User: How can a nanobody grip a site that mixes greasy helical side chains with polar loops and acidic groups? The target is transcription-repair coupling factor, or a portion of it.

Target: MSYTYLTAQQLAEKIQYDARTIRNQMKDSIFIEGVHYIRPFGGRKILFVWERIETEMLKFTGLSMDALQ

Starting nanobody: QVQLVESGGGSVQAGGSLRLSCAASGSLSDFKALAWFRQAPGKGREGVAVIFGKPYYRDAVKGRFTISQDNAKNTLYLQMNSLKPEDTAMYYCAAIKELNFLSGRRGTGAYDYWGQGTQVTVSS

Co-folded model of the target and the binder:
């Protein structure tokens, strides 16, 4: 299985959320580095792992883990 | 302020089909997520299908149920085929108006609006 890597702006468009909130608040409180996002160059650049975030969104929306495809 | 009203429930024999409708008093395109939940007697309310960017399904209904929306009619649908006795439940439509991942509300608690439910009964 390959992962889909998204910028904060691309993720914001997919989940209809605010990119600034994703960058500044969700990454440090809800998302885990190395699970939901990575720093591919070790610096400030962040890429989000869509499939891991999609799983979190399914939990958020009320589907069980058994609802994974 | 938004009202959701389900219809289309009823009694059907196993193997049958039903189509549930959820009419909204406002525009469905304004919601961030649209879902069907169900609750069997003595059980908790569980998610069945959700539209969140794309449709997602609970494993138990995948391949048998289809969630869809008609924005022109402001109506959410659940097409239920190959019904089984274990699908017997009160079915609710629900919607999320504003996503707030930081509030701590999840599952049913994430939904801002709920219908009053429609009963589906599947007999052997």
């Amino acid at each position: 299985m390959s992962y889909t890597y998204l910028t904060a702006q691309q993720l914001a468009e997919k989940i209809q959320y605010d990119a600034r909130t994703i960058r500044n608040q969700m990454k440090d409180s809800i998302f885990i580095e190395g699970v939901h996002y990575i720093r591919p160059f070790g610096g400030r650049k962040i890429l989000f792992v869509w499939e891991r975030i999609e799983t979190e969104m399914l939990k958020f929306t009320g589907l069980s883990m058994d609802a994974l495809q | 302020q938004v009202q959701l009203v389900e219809s289309g429930g009823g009694s059907v024999q196993a193997g049958g089909s039903l189509r549930l409708s959820c009419a909204a008093s406002g525009s469905l395109s304004d919601f961030k997520a649209l879902a069907w939940f169900r609750q069997a007697p003595g059980k908790g309310r569980e998610g069945v299908a959700v539209i969140f960017g794309k449709p997602y399904y609970r494993d138990a209904v995948k391949g048998r149920f289809t969630i869809s929306q008609d924005n022109a009619k402001n109506t959410l649908y659940l097409q239920m085929n190959s019904l089984k006795p274990e699908d017997t439940a009160m079915y609710y439509c629900a919607a999320i108006k504003e996503l707030n991942f930081l509030s701590g509300r999840r599952g049913t608690g994430a939904y801002d609006y709920w219908g009053q439910g429609t009963q589906v009964t599947v007999s052997s």

Expert: It has to cover nonpolar surface while offering partners to the polar groups it buries. Every structure and change in binding here is a prediction, not a measurement. Numbering is sequential along each chain, not an antibody scheme. Each step makes substitutions in the template, the best nanobody so far.

User: What does Tyr111His do in CDR3?

Expert: It comes out behind in the prediction. Tyr111 lies against target Thr61 and hydrogen-bonds to its backbone. The shorter histidine may not reach, but the variant cannot be placed reliably.

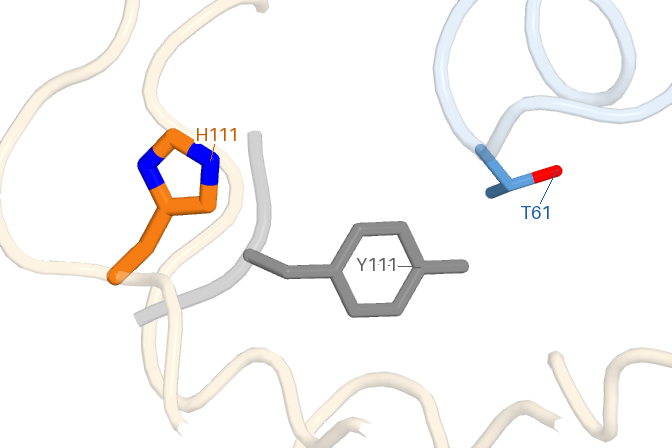
Tyr111His overlaid on the earlier pose near Thr61, with the old side chain gray, the new orange and target residues blue. These views use one predicted model apiece and draw its polar contacts as dashes; the text counts only contacts that most of the models share.

User: And Val50Ala/Tyr56His in CDR2, together with Tyr111Asn?

Expert: The set is computed to be strongly unfavorable. Val50 covers target Thr61 and Leu63, while Tyr56 touches Leu58 and hydrogen-bonds to Glu54. All three side chains shrink, and without a trustworthy pose none can be singled out.

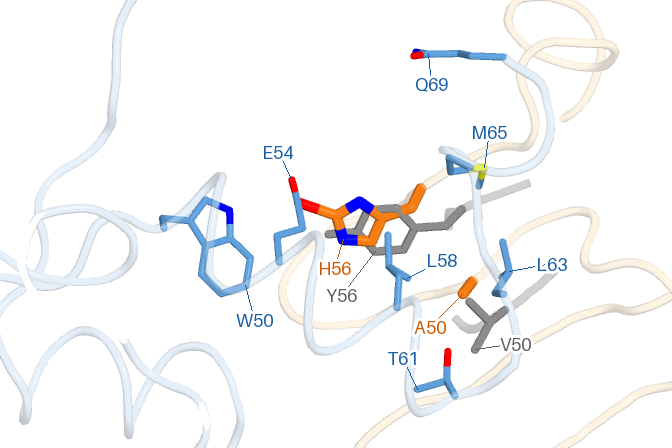
Tyr56His and Val50Ala near target Glu54, Leu58, Thr61 and Leu63.

User: What about Arg106Lys in CDR3?

Expert: It is predicted to be neutral. Both long, positive side chains rest against target Phe60, so the guanidinium group seems dispensable. The starting design remains the template.

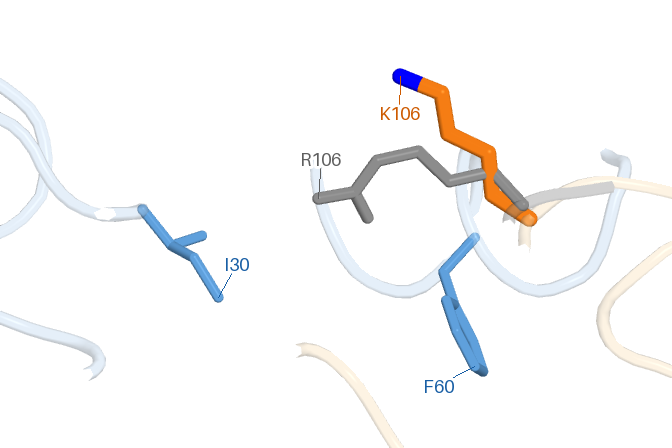
Arg106Lys beside target Ile30 and Phe60.

User: How does Leu99Trp fare in the same loop?

Expert: It comes out ahead in the prediction and enters the template. Leucine touches target Tyr17 and Phe60. Tryptophan also reaches Met57 and Thr61 and hydrogen-bonds to the Ile15 backbone, probably because its broad ring combines nonpolar surface with an NH donor. Binder Phe52 meanwhile shifts from Ile15 to Leu58.

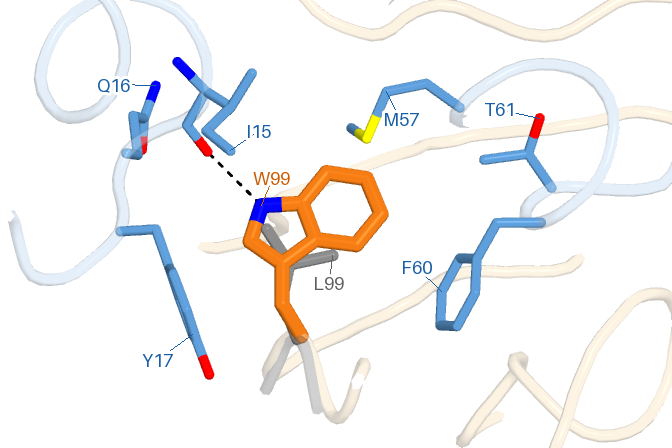
Leu99Trp among target Ile15, Tyr17, Met57, Phe60 and Thr61.

User: What of Trp99Phe/Phe101Ile/Ala110Met, all in CDR3?

Expert: Together they are predicted to be strongly deleterious. Phe99 keeps the packing but lacks the donor for target Ile15. Ile101 gives up Phe101's packing with Ile15 and Tyr17, while Met110, like alanine, simply meets Phe60. New backbone hydrogen bonds to Tyr17 apparently cannot compensate.

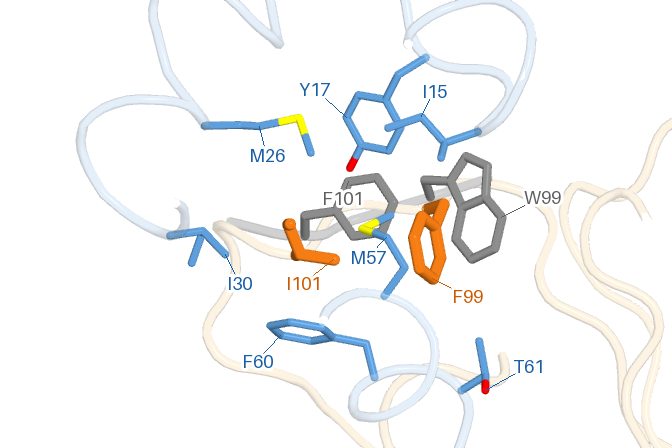
Phe101Ile and Trp99Phe near target Ile15, Tyr17, Met57 and Phe60.

User: And Tyr57Phe/Arg105Ala/Tyr111Leu?

Expert: This falls far behind in the prediction. Binder positions 57 in CDR2 and 105 in CDR3 hardly engage the target either way. Leu111 loses the hydrogen bond to target Thr61 and only grazes it, making it the likeliest cause, though not an isolated one.

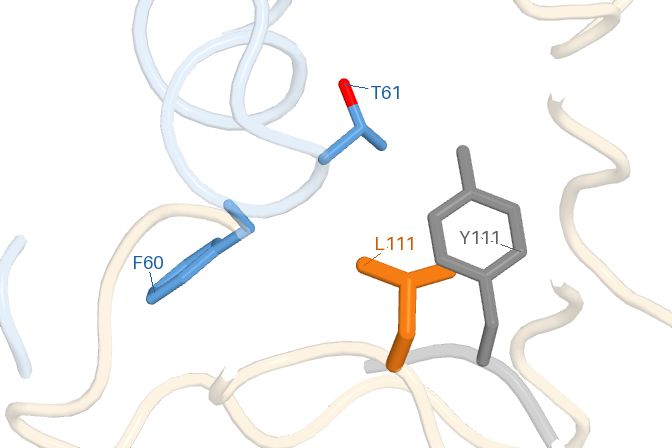
Tyr111Leu beside target Phe60 and Thr61.

User: How about Asn100Val/Arg106Gly/Tyr111Phe in CDR3?

Expert: The combination is computed to be unfavorable. Phe111 still contacts target Thr61 but has no hydroxyl for its backbone. Gly106 largely releases Phe60, although binder Arg105 moves in, and position 100 stays peripheral. Either loss could matter.

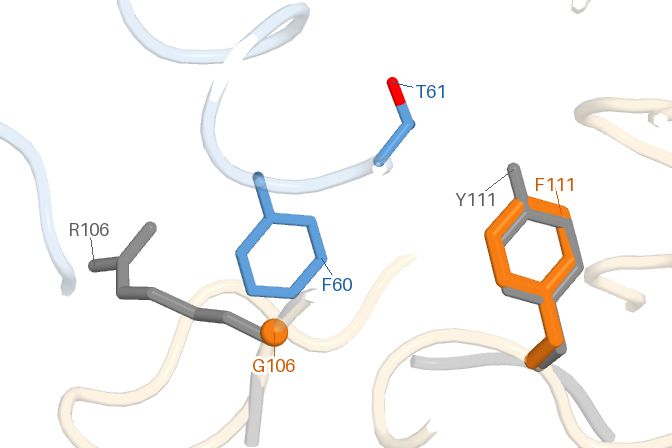
Tyr111Phe and Arg106Gly near target Phe60 and Thr61, with the old binder overlaid on the new pose.

User: What happens with Tyr56Arg?

Expert: The prediction is essentially unchanged, so Tyr56 stays. Arginine keeps the contact with target Leu58 and replaces the hydrogen bond to Glu54 with a salt bridge. Binder Lys54 loses its own bridge to that glutamate, so one ion pair may merely replace another.

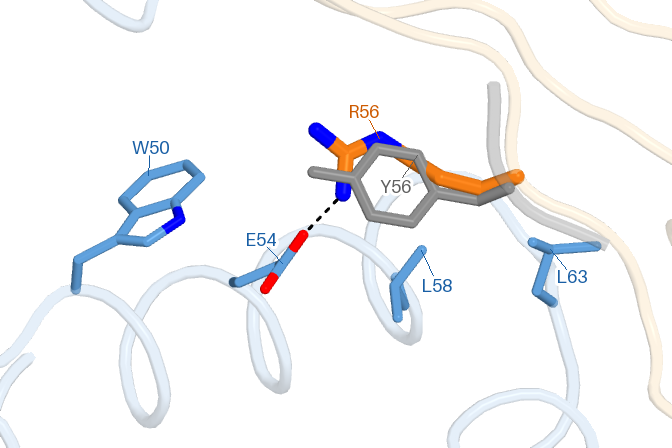
Tyr56Arg near target Glu54 and Leu58.

User: And Gly107Gln/Tyr111Thr?

Expert: The pair is predicted to be highly deleterious. Gly107 in CDR3 makes a main-chain hydrogen bond with target Phe60. Glutamine might crowd that approach, and threonine is probably too short to replace Tyr111, but no dependable pose emerges to check either idea.

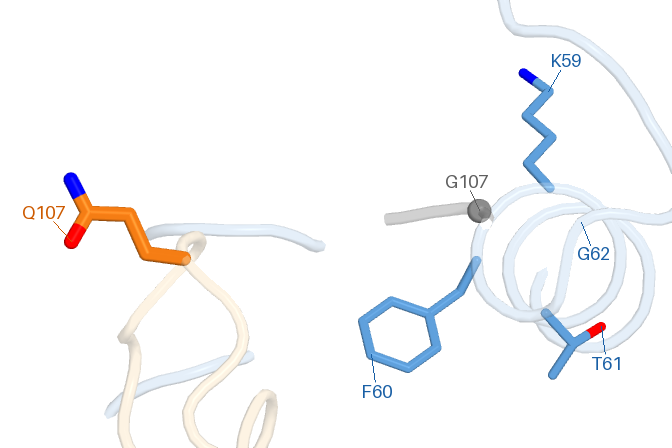
Gly107Gln overlaid on the earlier pose near target Phe60 and Thr61.

User: What does Arg58Tyr/Leu102Lys do?

Expert: It is computed to be favorable, and both substitutions join the template. In CDR3, Leu102 touches target Gln25 and Ile30. Lysine lies along Gln25 and Ser29 and hydrogen-bonds to the backbones of Asn24 and Lys27, whose carbonyls suit an amine. Binder Phe101 also gains a main-chain bond with Ile30. Position 58 in CDR2 only brushes Leu63 either way, so lysine is the likelier contributor.

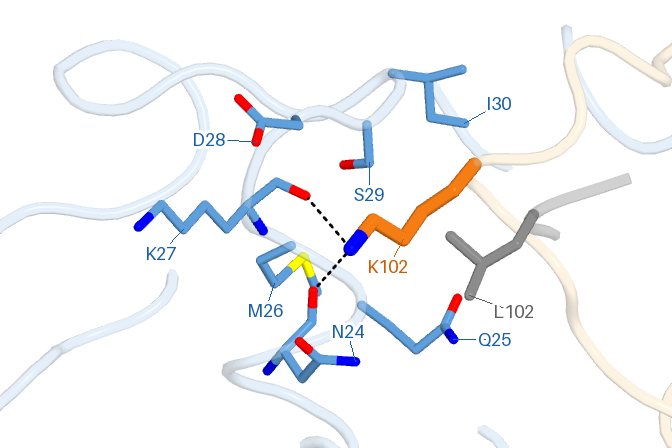
Leu102Lys beside target Asn24, Gln25, Lys27 and Ser29.

User: And Lys32Ser/Gly53Ala/Tyr58Arg?

Expert: These come out ahead in the prediction and form the new template. The restored Arg58 now makes a salt bridge with target Asp66, and Ala53 in CDR2 puts a methyl against Trp50, which glycine cannot do. Ser32 in CDR1 mostly gives up lysine's contact with Gln16, while binder Glu98 meets Tyr17 and Phe101 meets Ile15. The credit cannot be divided from this step.

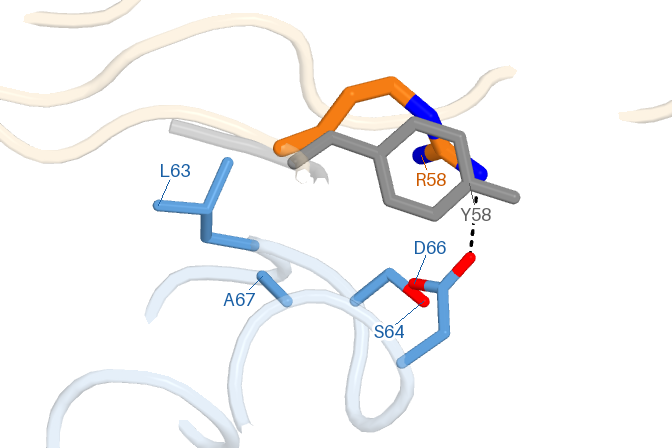
Tyr58Arg near target Leu63 and Asp66.

User: How does Phe101Lys/Tyr111Met fare?

Expert: It is computed to be very unfavorable, and its placement is uncertain. Phe101 sits among target Ile15, Ile30, Phe31, Met57 and Phe60, where burying a charge should be costly. Methionine also removes the Tyr111 hydroxyl, so both may contribute.

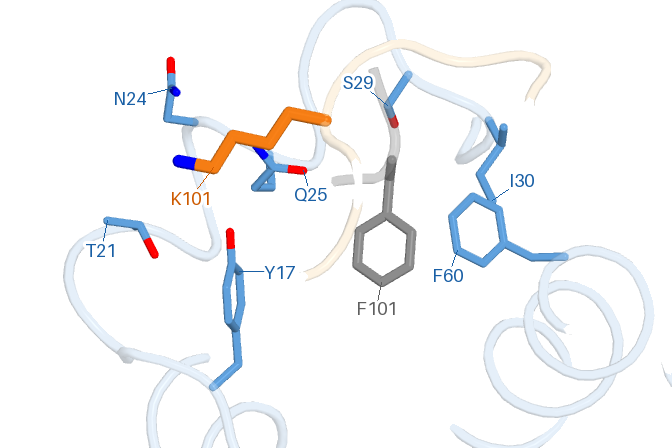
Phe101Lys overlaid on the earlier pose near target Tyr17, Ile30 and Phe60.

User: What about Ser29Thr/Phe101Leu?

Expert: That pair lands behind in the prediction. Binder position 29 in CDR1 has little contact to lose. Leu101 keeps target Ile30 and Phe31 but misses Ile15, Met57 and Phe60, and neighboring Lys102 loses its hydrogen bonds. Leucine seems too small here, despite a new salt bridge from binder Arg106 to Glu56.

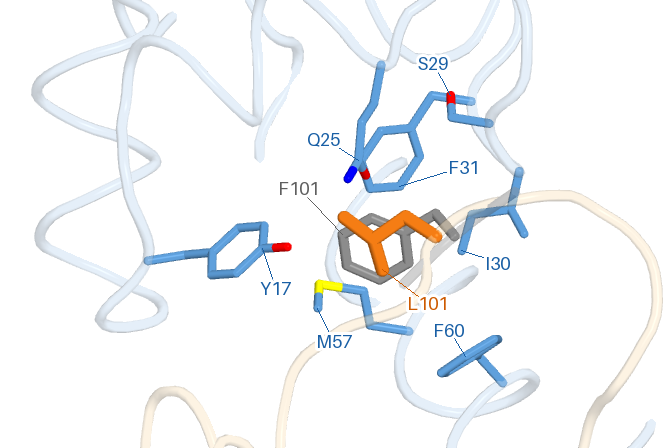
Phe101Leu among target Ile30, Phe31, Met57 and Phe60.

User: And Trp99Ile?

Expert: On its own, it is predicted to be strongly deleterious. Isoleucine retains target Tyr17, Met57 and Phe60 but loses Thr61 and Ile15, including the hydrogen bond. Binder Phe52 and Phe101 also shed contacts, suggesting that tryptophan helps seat its neighbors.

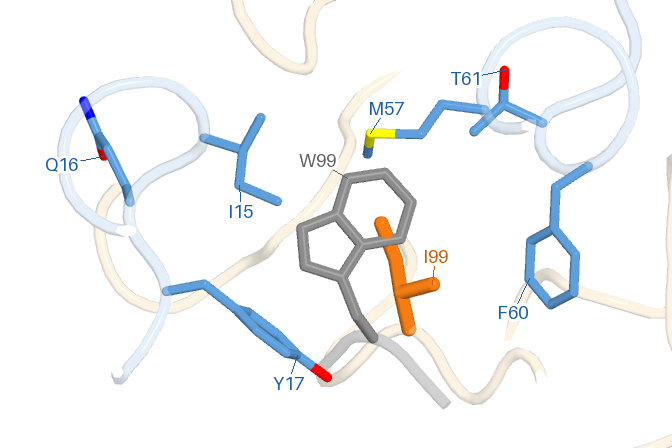
Trp99Ile among target Ile15, Tyr17, Met57, Phe60 and Thr61.

User: What does Ser32Lys do?

Expert: It is computed to be neutral, so serine stays. Lysine regains target Gln16 and hydrogen-bonds to its backbone, while binder Glu98 leaves Tyr17. The earlier three-way gain therefore probably owes more to Ala53 or Arg58.

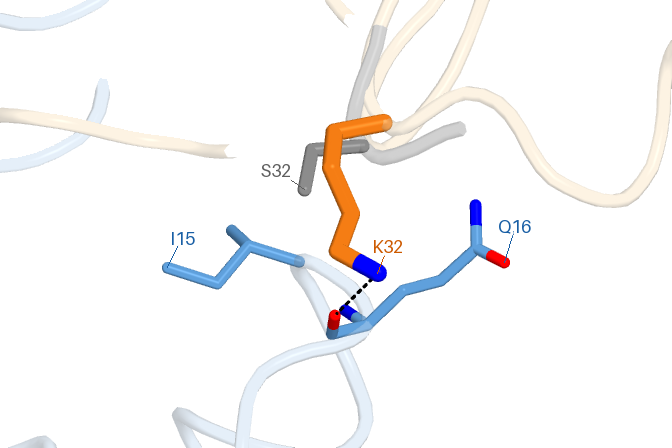
Ser32Lys beside target Ile15 and Gln16.

User: And Arg106Tyr?

Expert: It comes out level in the prediction, and Arg106 is kept. Tyrosine still touches target Phe60, adds Ile30 and Lys59, and hydrogen-bonds to Glu56. These contacts do not explain why nothing is gained.

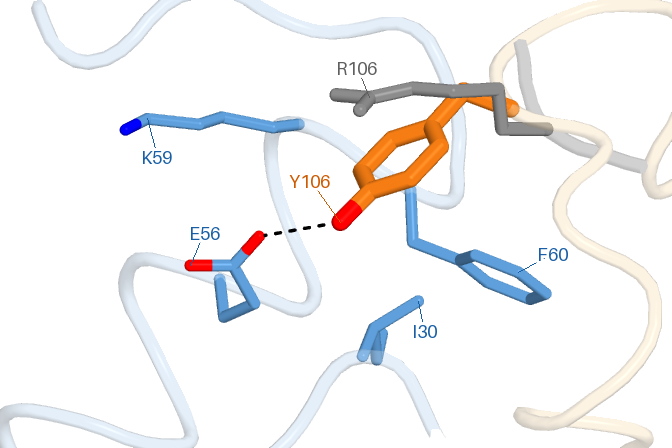
Arg106Tyr near target Ile30, Glu56, Lys59 and Phe60.

User: Which design is best overall?

Expert: The one carrying Lys32Ser/Gly53Ala/Leu99Trp/Leu102Lys. It comes out far ahead of the start in the prediction, with moderate confidence in its modelled interface.

Final nanobody: QVQLVESGGGSVQAGGSLRLSCAASGSLSDFSALAWFRQAPGKGREGVAVIFAKPYYRDAVKGRFTISQDNAKNTLYLQMNSLKPEDTAMYYCAAIKEWNFKSGRRGTGAYDYWGQGTQVTVSS

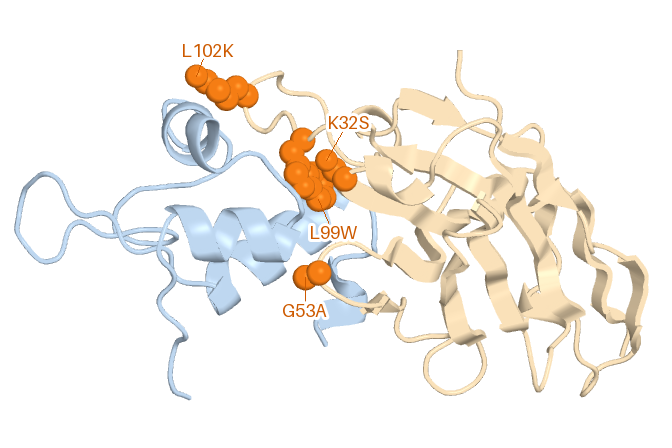
The final complex, target pale blue and binder pale orange, with side chains that differ from the start as orange spheres.

User: So what does this target want from a binder?

Expert: The predictions favor large aromatics over the target's Ile15, Met57 and Phe60 patch: tryptophan at binder position 99, with its hydrogen-bond donor, and phenylalanine at 101. They favor Tyr111 reaching the Thr61 backbone, since every variant replacing it falls behind, though only histidine is tried alone.

Around that core, the favored designs use Lys102 for the backbone at target Asn24 and Lys27, Arg58 for Asp66, and Ala53 against Trp50, each introduced alongside other changes. Binder Val50, Phe52 and Gly107 hold the target stretch from Met57 to Leu63, but their individual worth is untested.

There is latitude at binder positions 32 (serine or lysine), 56 (tyrosine or arginine) and 106 (arginine, lysine or tyrosine), where extra contacts bring no predicted gain. The predictions argue against shrinking Trp99, putting a smaller or charged residue at 101, or giving up the tyrosine at 111.